The target is a PqqD family protein from Enterocloster aldenensis.

Target sequence: MCDILEKERAEGKAEGKAEGMAEGIAAFILDNLEEHKTEEQILAKLVKRFSLSREEAGKYLAEYVPKD

Starting antibody Fv, numbered sequentially along each chain: VH: QVQLQESGPGLVKPSETLSLTCTVSGGSGSIRLHYWGWIRQPPGKGLEWIGSIIGRSLTSYNPSLKSRVTISVDTSKNQFSLKMNSMTAADTAVYYCARGKRQPSPTPPPRRSYAFDYWGQGTLVTVSS VL: QSALTQPPSVSGAPGQRVAISCTGSSANIGAGYPVHWYQQLPRTAPKLLIYGNSKRPSGVPDRFSGSQSGTSASLVITGLQPEDEADYFCQSYDGSLRASVFGTGTKVTVL

Co-folded model of the target and the binder:
């Protein structure tokens, strides 16, 4: 009874935190692109600021970098 | 000056799927560089956030609607879309598309409330049996 | 039971000051999520009036101001004018609902 509700609350919290992290990373990337930072500069900042691997940072960045 | 315009059917039968498109024009850059949302307003009532998309694929949805809503982007047409299945009379509303205003340089923890600074004119969708 | 509650209506004569409250909770305004305000004239789309609690977009007169304290926010209109007659909505994010939320709305009537 209580265990089921606690598990559902914990899962809801984890989902909310992951959503907030993704939105924070998106905002960070878009702010840096608007400031004309290079992809390499942004990748370096993502790895350091958000404790991401370079591969993870690259995946986030690819969602926002225009393809021309 | 960014302009947004909703398009799609004004009449939908119960249980069918609503499909709306927002066309973005004006001085904006690529649609994948911005925040986009869908908001609705039942006649004579208040505003309800349906969902948002950031860039091409980062979606968030109102949990009360999540099971039947999909938001997507078509970057080649500078458009984003709303699909909502299983429509009922309670879904009769004016549907707005809008652009989200990004907050300056976020700091941890992330700030998740963004404003909508440009709105389409709205399109009335009536669900009629 | 709405996450953000506003009075249904307020009124004032031209030139007066009116204030619109937006009452939230520790899950939204009280958690530090910014408050935004929209003006909706009859049969038109909402227009952003205040963002980030107190900032005015370009073109919004300085007689409109916003503030936030604790779990609530306030929109103040000074020097009330006939064109201010509209519906006003606050907006924030609610961490418990995991949703962007709009207030219940306030109709401002100019007497």
């Amino acid at each position: 009874m209580c265990d089921i509700l606690e598990k559902e609350r914990a899962e809801g919290k984890a989902e909310g935190k992951a959503e907030g992290m993704a939105e924070g990373i998106a905002a960070f990337i878009l702010d840096n692109l608007e400031e004309h930072k290079t992809e390499e500069q942004i990748l370096a900042k993502l790895v350091k600021r958000f404790s991401l691997s370079r591969e993870e940072a690259g995946k986030y960045l690819a969602e926002y970098v225009p393809k021309d | 000056q960014v302009q947004l315009q909703e398009s799609g059917p004004g009449l939908v039968k119960p249980s069918e799927t609503l499909s709306l498109t927002c066309t973005v024009s004006g001085g904006s850059g690529s649609i994948r560089l911005h925040y986009w949302g869908w908001i609705r307003q039942p006649p004579g009532k208040g505003l309800e956030w349906i969902g948002s998309i950031i860039g091409r694929s980062l979606t968030s949805y109102n949990p009360s609607l999540k099971s039947r809503v999909t938001i997507s982007v078509d970057t080649s047409k500078n458009q984003f879309s709303l699909k909502m299945n299983s429509m009922t009379a309670a879904d009769t509303a004016v549907y707005y598309c809008a652009r989200g205003k990004r907050q300056p340089s976020p700091t941890p923890p992330p700030r998740r409330s963004y404003a909508f600074d440009y709105w389409g004119q709205g399109t009335l969708v009536t669900v009629s049996s | 039971q709405s996450a953000l509650t506003q009075p249904p209506s307020v009124s004032g004569a031209p030139g007066q000051r009116v204030a619109i409250s937006c009452t939230g909770s520790s899950a939204n305004i009280g958690a530090g999520y910014p408050v935004h305000w929209y003006q909706q004239l009859p049969r038109t789309a909402p227009k952003l009036l205040i963002y980030g609690n107190s900032k005015r977009p370009s073109g919004v007169p300085d007689r409109f101001s916003g503030s936030q304290s604790g779990t609530s926010a306030s929109l103040v209109i000074t020097g009330l004018q006939p064109e201010d007659e509209a519906d006003y909505f606050c907006q924030s994010y609610d961490g418990s609902l995991r949703a962007s939320v709009f207030g219940t709305g306030t109709k401002v009537t100019v007497l």

The structures and effects described here are model predictions, and none has been verified by experiment.

Round 1 changes heavy serine 57 to threonine and heavy leucine 58 to tyrosine. In this variant, predicted recognition of the target is poorer than in the parent, the best design so far. In the parent's CDR-H2, Ser57 hydrogen-bonds to target Glu63 and Leu58 rests against target Ala22 and Glu23. The larger side chains may fit badly, but the variant cannot be placed reliably, so the cause is uncertain.

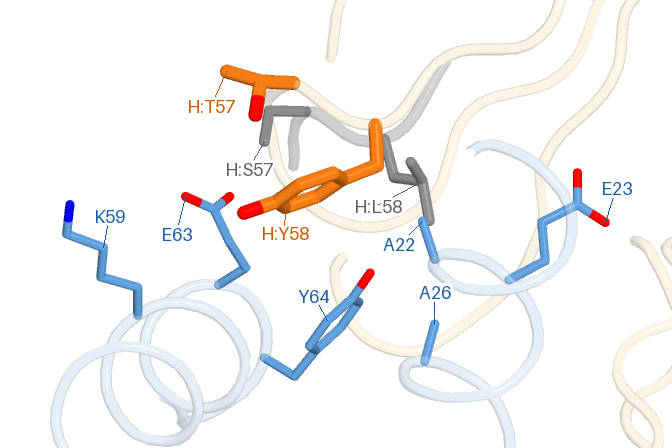
Heavy serine 57 to threonine and leucine 58 to tyrosine, laid onto the parent's pose near target Ala22, Glu23 and Glu63, with old side chains gray, new ones orange and the target blue. Each close-up shows one of several predicted models, with close polar atoms joined by dashes; the text follows the consensus of the predictions, so the two can differ.

Round 2 changes heavy arginine 56 to glutamate and heavy serine 105 to glycine. Once these substitutions are made, the modelled interaction is undermined. In the parent, Arg56 grazes target Glu63 and the backbone of Ser105 hydrogen-bonds to target Asp31. An acid beside Glu63 could be repelled, though the variant's pose is too uncertain to tell.

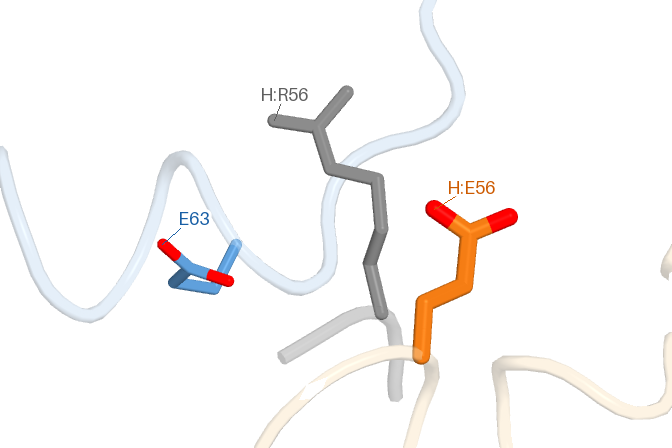
Heavy arginine 56 to glutamate, with target Glu63.

Round 3 changes heavy glycine 55 to asparagine, heavy threonine 107 to valine and light arginine 98 to glutamate. Under this variant, interaction is expected to be disfavoured. Gly55 and Thr107 only brush target Tyr64 and Arg49, respectively, whereas light Arg98 forms salt bridges with target Glu15 and Glu19. The charge reversal is a plausible cause, but it is not tested alone and no dependable pose emerges.

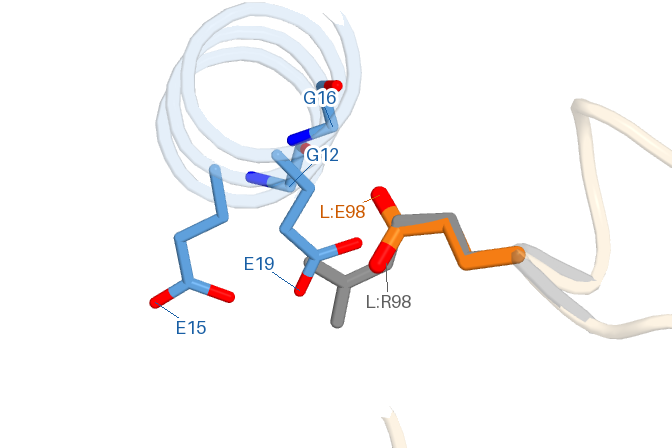
Light arginine 98 to glutamate, laid onto the parent's pose near target Glu15 and Glu19.

Round 4 changes heavy arginine 32 to phenylalanine, in CDR-H1. Predicted recognition is better, and the variant becomes the parent. The arginine hydrogen-bonds to the backbone of target Val65, while the ring lies against target Tyr64, Val65 and Pro66. This largely nonpolar patch at the end of a helix probably suits an aromatic group. Heavy Arg56 also gains hydrogen bonds to the backbone of target Glu63 and Val65.

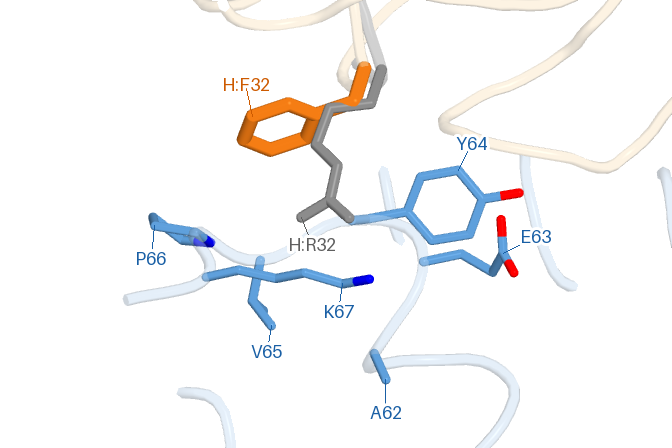
Heavy arginine 32 to phenylalanine, with target Tyr64, Val65 and Pro66.

Round 5 changes heavy leucine 33 to arginine and heavy serine 57 to arginine. With both made, the modelled interaction is strengthened, and the pair is kept. The old leucine touches target Leu30 and Tyr64; Arg33 lies along target Leu30 and Leu33 and hydrogen-bonds to the Tyr64 backbone, using both its nonpolar stem and its polar tip. Arg57 replaces hydrogen bonding to target Glu63 with a salt bridge. These gains apparently outweigh its like charge near target Lys67 and lost contacts from heavy Ile54 and Arg56.

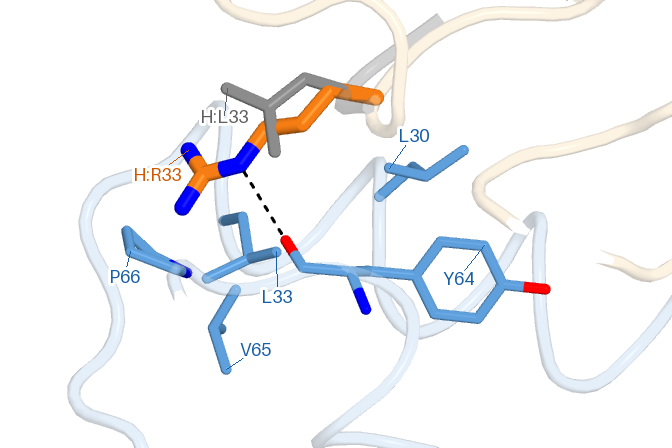
Heavy leucine 33 to arginine, with target Leu30, Leu33 and Tyr64.

Round 6 changes heavy serine 105 to arginine and heavy arginine 111 to tyrosine, both in CDR-H3. Interaction is expected to be favoured, and both carry forward. Neither old residue holds a steady contact in this parent. Arg105 now leans against target Asp31, where positive charge is plausibly welcome, while Tyr111 has no lasting contact here. The contacts explain little of the gain.

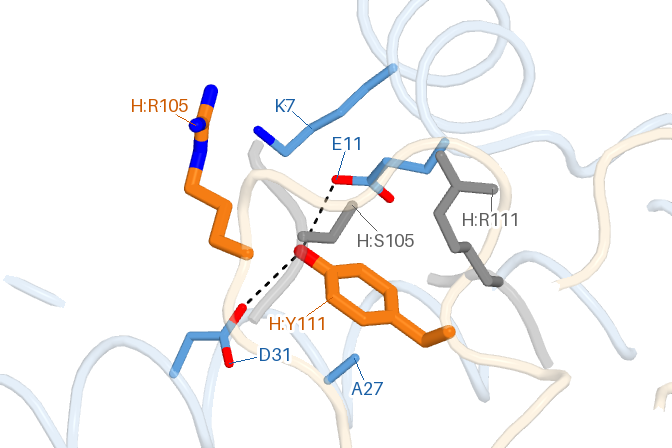
Heavy serine 105 to arginine and arginine 111 to tyrosine, with the parent laid onto the new pose and target Ala27 and Asp31 among the residues drawn.

Round 7 changes heavy proline 104 to lysine, heavy proline 110 to asparagine and heavy arginine 112 to glutamine. Predicted recognition is better, and this becomes the parent. Neither proline engages the target steadily; Lys104 just reaches target Asp31 and Glu34, and Asn110 stays free. Gln112 hydrogen-bonds to target Glu23, giving up the arginine's salt bridge there and its contact with target Gly20. Heavy Pro106 takes over target Ala27 from heavy Arg102. Removing prolines may let the loop settle differently, but no substitution can be credited alone.

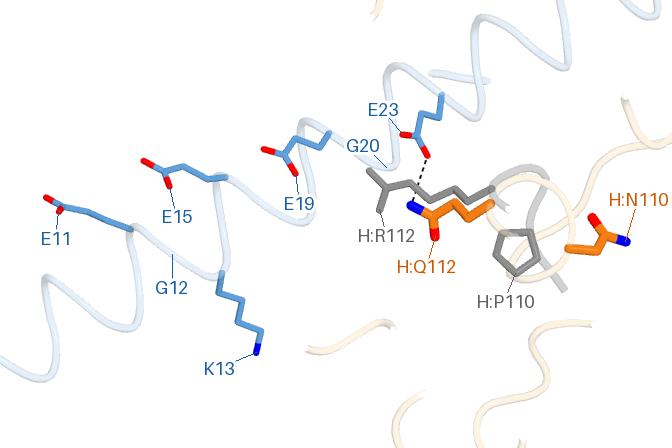
Heavy arginine 112 to glutamine and proline 110 to asparagine, with target Glu19, Gly20 and Glu23.

Round 8 changes heavy arginine 33 to isoleucine and heavy proline 106 to glycine. Once these are made, the modelled interaction is severely undermined. Ile33 still meets target Leu30 but loses target Leu33 and the hydrogen bond to the Tyr64 backbone. Gly106 gives up the proline's contacts with target Ala27 and Asp31, and may also loosen the loop.

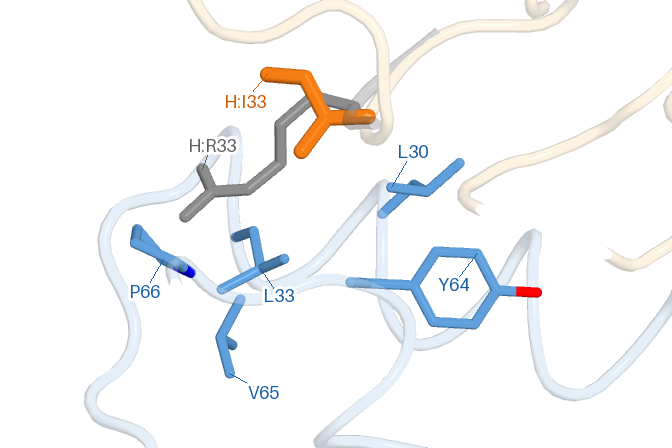
Heavy arginine 33 to isoleucine, with target Leu30, Leu33 and Tyr64.

Round 9 changes heavy phenylalanine 32 to arginine, heavy isoleucine 54 to leucine and heavy glutamine 112 to arginine. Interaction is expected to be strongly disfavoured. Arg32 touches target Pro66 and bonds to the Glu63 backbone, but leaves Tyr64 and Val65. Leu54 adds target Leu30 to the isoleucine's Tyr64 contact, while heavy Tyr35 loses Leu30. Arg112 restores the salt bridge to target Glu23. Given round 4, losing the ring probably contributes to the drop.

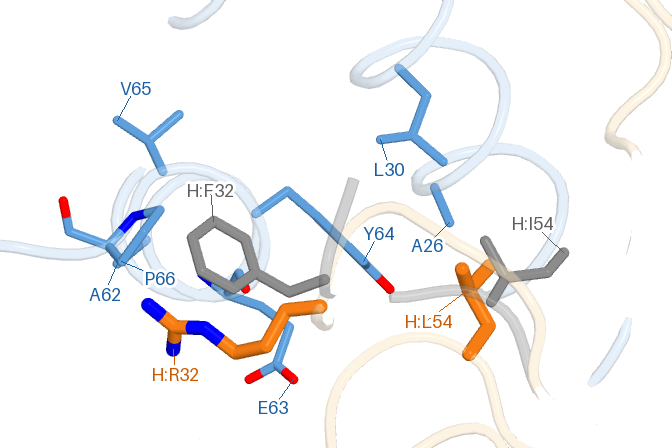
Heavy phenylalanine 32 to arginine and isoleucine 54 to leucine, with target Leu30, Glu63, Tyr64 and Pro66.

Round 10 changes heavy phenylalanine 32 to arginine, heavy arginine 33 to isoleucine and heavy arginine 56 to isoleucine. Predicted recognition is far poorer. Arg32 keeps target Tyr64 and bonds to the Glu63 backbone, but drops Val65 and Pro66, and Ile33 retains only target Leu30. Ile56 scarcely reaches target Glu63, and its side chain cannot replace the arginine's hydrogen bonds to the target backbone. Together they appear to weaken the hold on the target's C-terminal stretch.

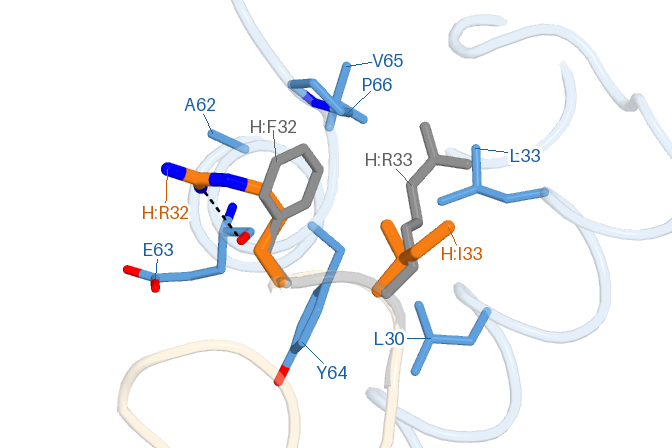
Heavy phenylalanine 32 to arginine and arginine 33 to isoleucine, with target Leu30, Leu33 and Glu63 through Pro66.

Round 11 changes heavy leucine 58 to phenylalanine and heavy proline 106 to glutamine. With these in place, the modelled interaction is greatly weakened. Phe58 abandons target Ala22 and Glu23 for Tyr60, Glu63 and Tyr64, and Gln106 holds neither of the proline's partners. Both changes remove contacts with the helix running from target Ala22 to Asp31, which may be the cost.

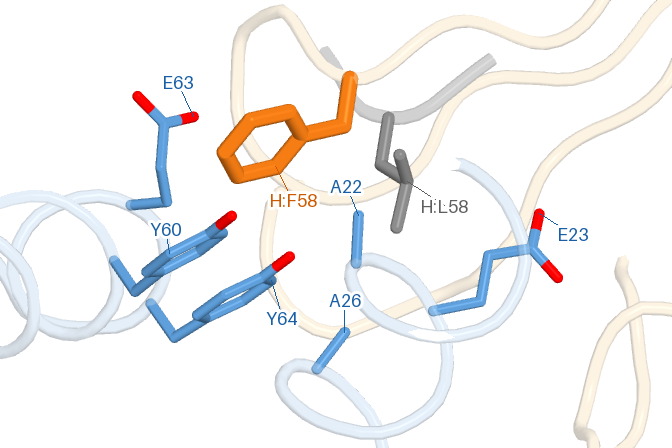
Heavy leucine 58 to phenylalanine, with target Ala22, Glu23, Tyr60, Glu63 and Tyr64.

Round 12 changes heavy phenylalanine 32 to arginine and heavy tyrosine 111 to arginine. Interaction is expected to be heavily disfavoured. Arg32 touches target Tyr64 and bonds to the backbone of Ala62, Glu63 and Val65, but covers less of the nonpolar patch. In the current parent, Tyr111 lies over target Glu23 and Gly24 and hydrogen-bonds to the Gly20 backbone; Arg111 makes no lasting contact. Glycines leave a helix surface open, which probably suits a flat ring.

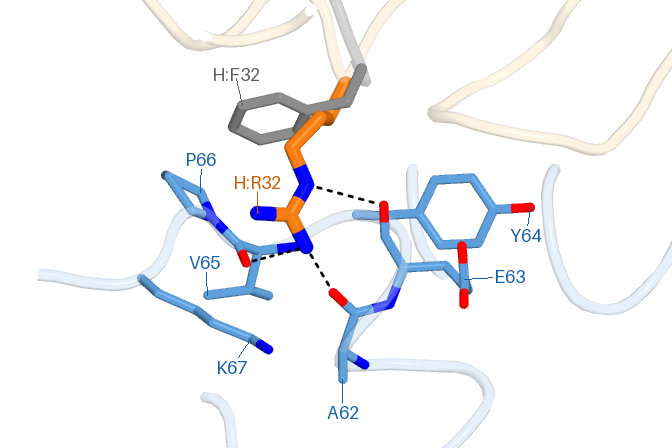
Heavy phenylalanine 32 to arginine, with target Ala62 through Lys67.

Round 13 changes heavy arginine 56 to lysine, heavy proline 106 to isoleucine and light arginine 98 to lysine. Predicted recognition is much poorer. Lys56 bonds to the backbone of target Ala62 and Val65 in place of Glu63 and Val65, and leaves Lys67. Ile106 keeps target Ala27 but not Asp31. Light Lys98 keeps the salt bridge to target Glu19 but loses Gly16. These modest changes only partly explain so large a drop.

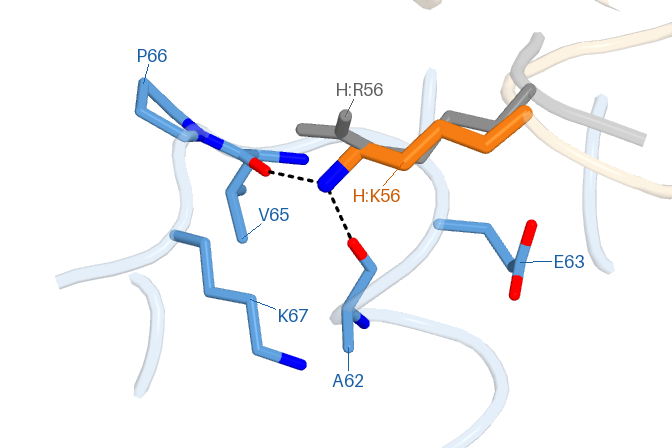
Heavy arginine 56 to lysine, with target Ala62, Glu63, Val65 and Lys67.

Round 14 changes heavy phenylalanine 32 to tryptophan and heavy arginine 33 to phenylalanine. Once both are made, the modelled interaction is sharply undermined. Trp32 shifts off target Tyr64 to lie along Val65, Pro66 and Lys67. Phe33 touches target Leu33 and Pro66, losing Leu30 and the hydrogen bond to Tyr64. Heavy Arg56 and Arg57 also lose contacts, suggesting that the adjacent rings disturb the local fit.

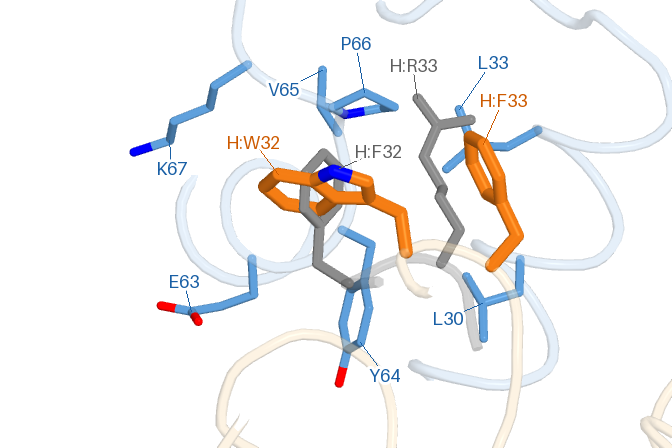
Heavy phenylalanine 32 to tryptophan and arginine 33 to phenylalanine, with target Leu30, Leu33 and Tyr64 through Lys67.

Round 15 changes heavy arginine 57 to leucine and heavy proline 106 to glutamate. Interaction is expected to be strongly disfavoured. Leu57 only skims target Glu63, so the salt bridge is gone. Glu106 no longer sits against target Ala27 and Asp31, and the latter may repel it.

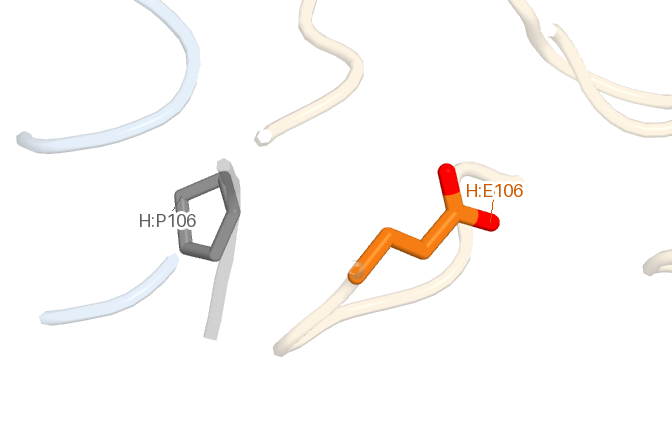
Heavy proline 106 to glutamate, with the parent laid onto the new pose and no target residue near enough to draw.

Round 16 changes heavy tyrosine 35 to valine and heavy arginine 102 to glycine. Predicted recognition is essentially intact, and the parent is retained. Val35 hardly reaches target Leu30, which the tyrosine rests against. Gly102 loses the arginine's Leu30 contact and its salt bridges to target Asp31 and Glu34. Heavy Lys104 may compensate through new salt bridges to target Asp31 and Glu35.

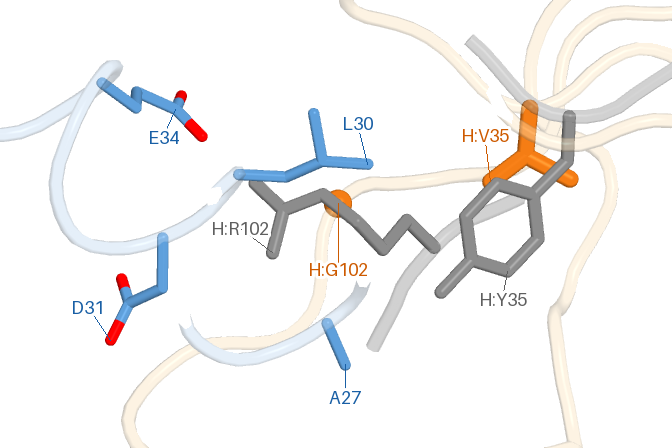
Heavy tyrosine 35 to valine and arginine 102 to glycine, with target Leu30, Asp31 and Glu34.

The best design overall comes from round 7 and carries the substitutions of rounds 4 through 7, all in the heavy chain. It is predicted to be far better than the start, with moderate confidence in its interface.

Final sequence: VH: QVQLQESGPGLVKPSETLSLTCTVSGGSGSIFRHYWGWIRQPPGKGLEWIGSIIGRRLTSYNPSLKSRVTISVDTSKNQFSLKMNSMTAADTAVYYCARGKRQKRPTPPNYQSYAFDYWGQGTLVTVSS VL: QSALTQPPSVSGAPGQRVAISCTGSSANIGAGYPVHWYQQLPRTAPKLLIYGNSKRPSGVPDRFSGSQSGTSASLVITGLQPEDEADYFCQSYDGSLRASVFGTGTKVTVL

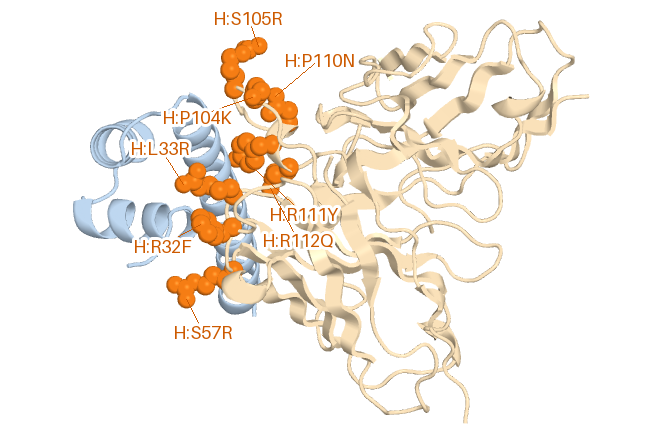
The final complex, with the target pale blue, the binder pale orange and side chains that differ from the start as orange spheres.

The predictions favour a binder that grips both the target's helical face from Gly16 to Glu34 and its C-terminal stretch from Glu63 to Pro66. The clearest preference, and the only one tested alone, is phenylalanine over arginine at heavy 32, against target Tyr64, Val65 and Pro66. Around it, they favour arginines at heavy 33 and 56 to reach the target backbone and at heavy 57 to pair with Glu63. Along the helix, they favour compact nonpolar residues in heavy Leu58 and Pro106, a flat ring in heavy Tyr111, and neutral hydrogen bonding from heavy Gln112 to target Glu23.

Positive charge suits target Glu19, served by light Arg98, and target Asp31, where heavy Lys104 may stand in for heavy Arg102. Though each comes from combined substitutions, the changes the predictions discourage are acids facing this acidic surface, aromatic rings at heavy 33 or 58, and replacement of heavy Arg56 or Pro106.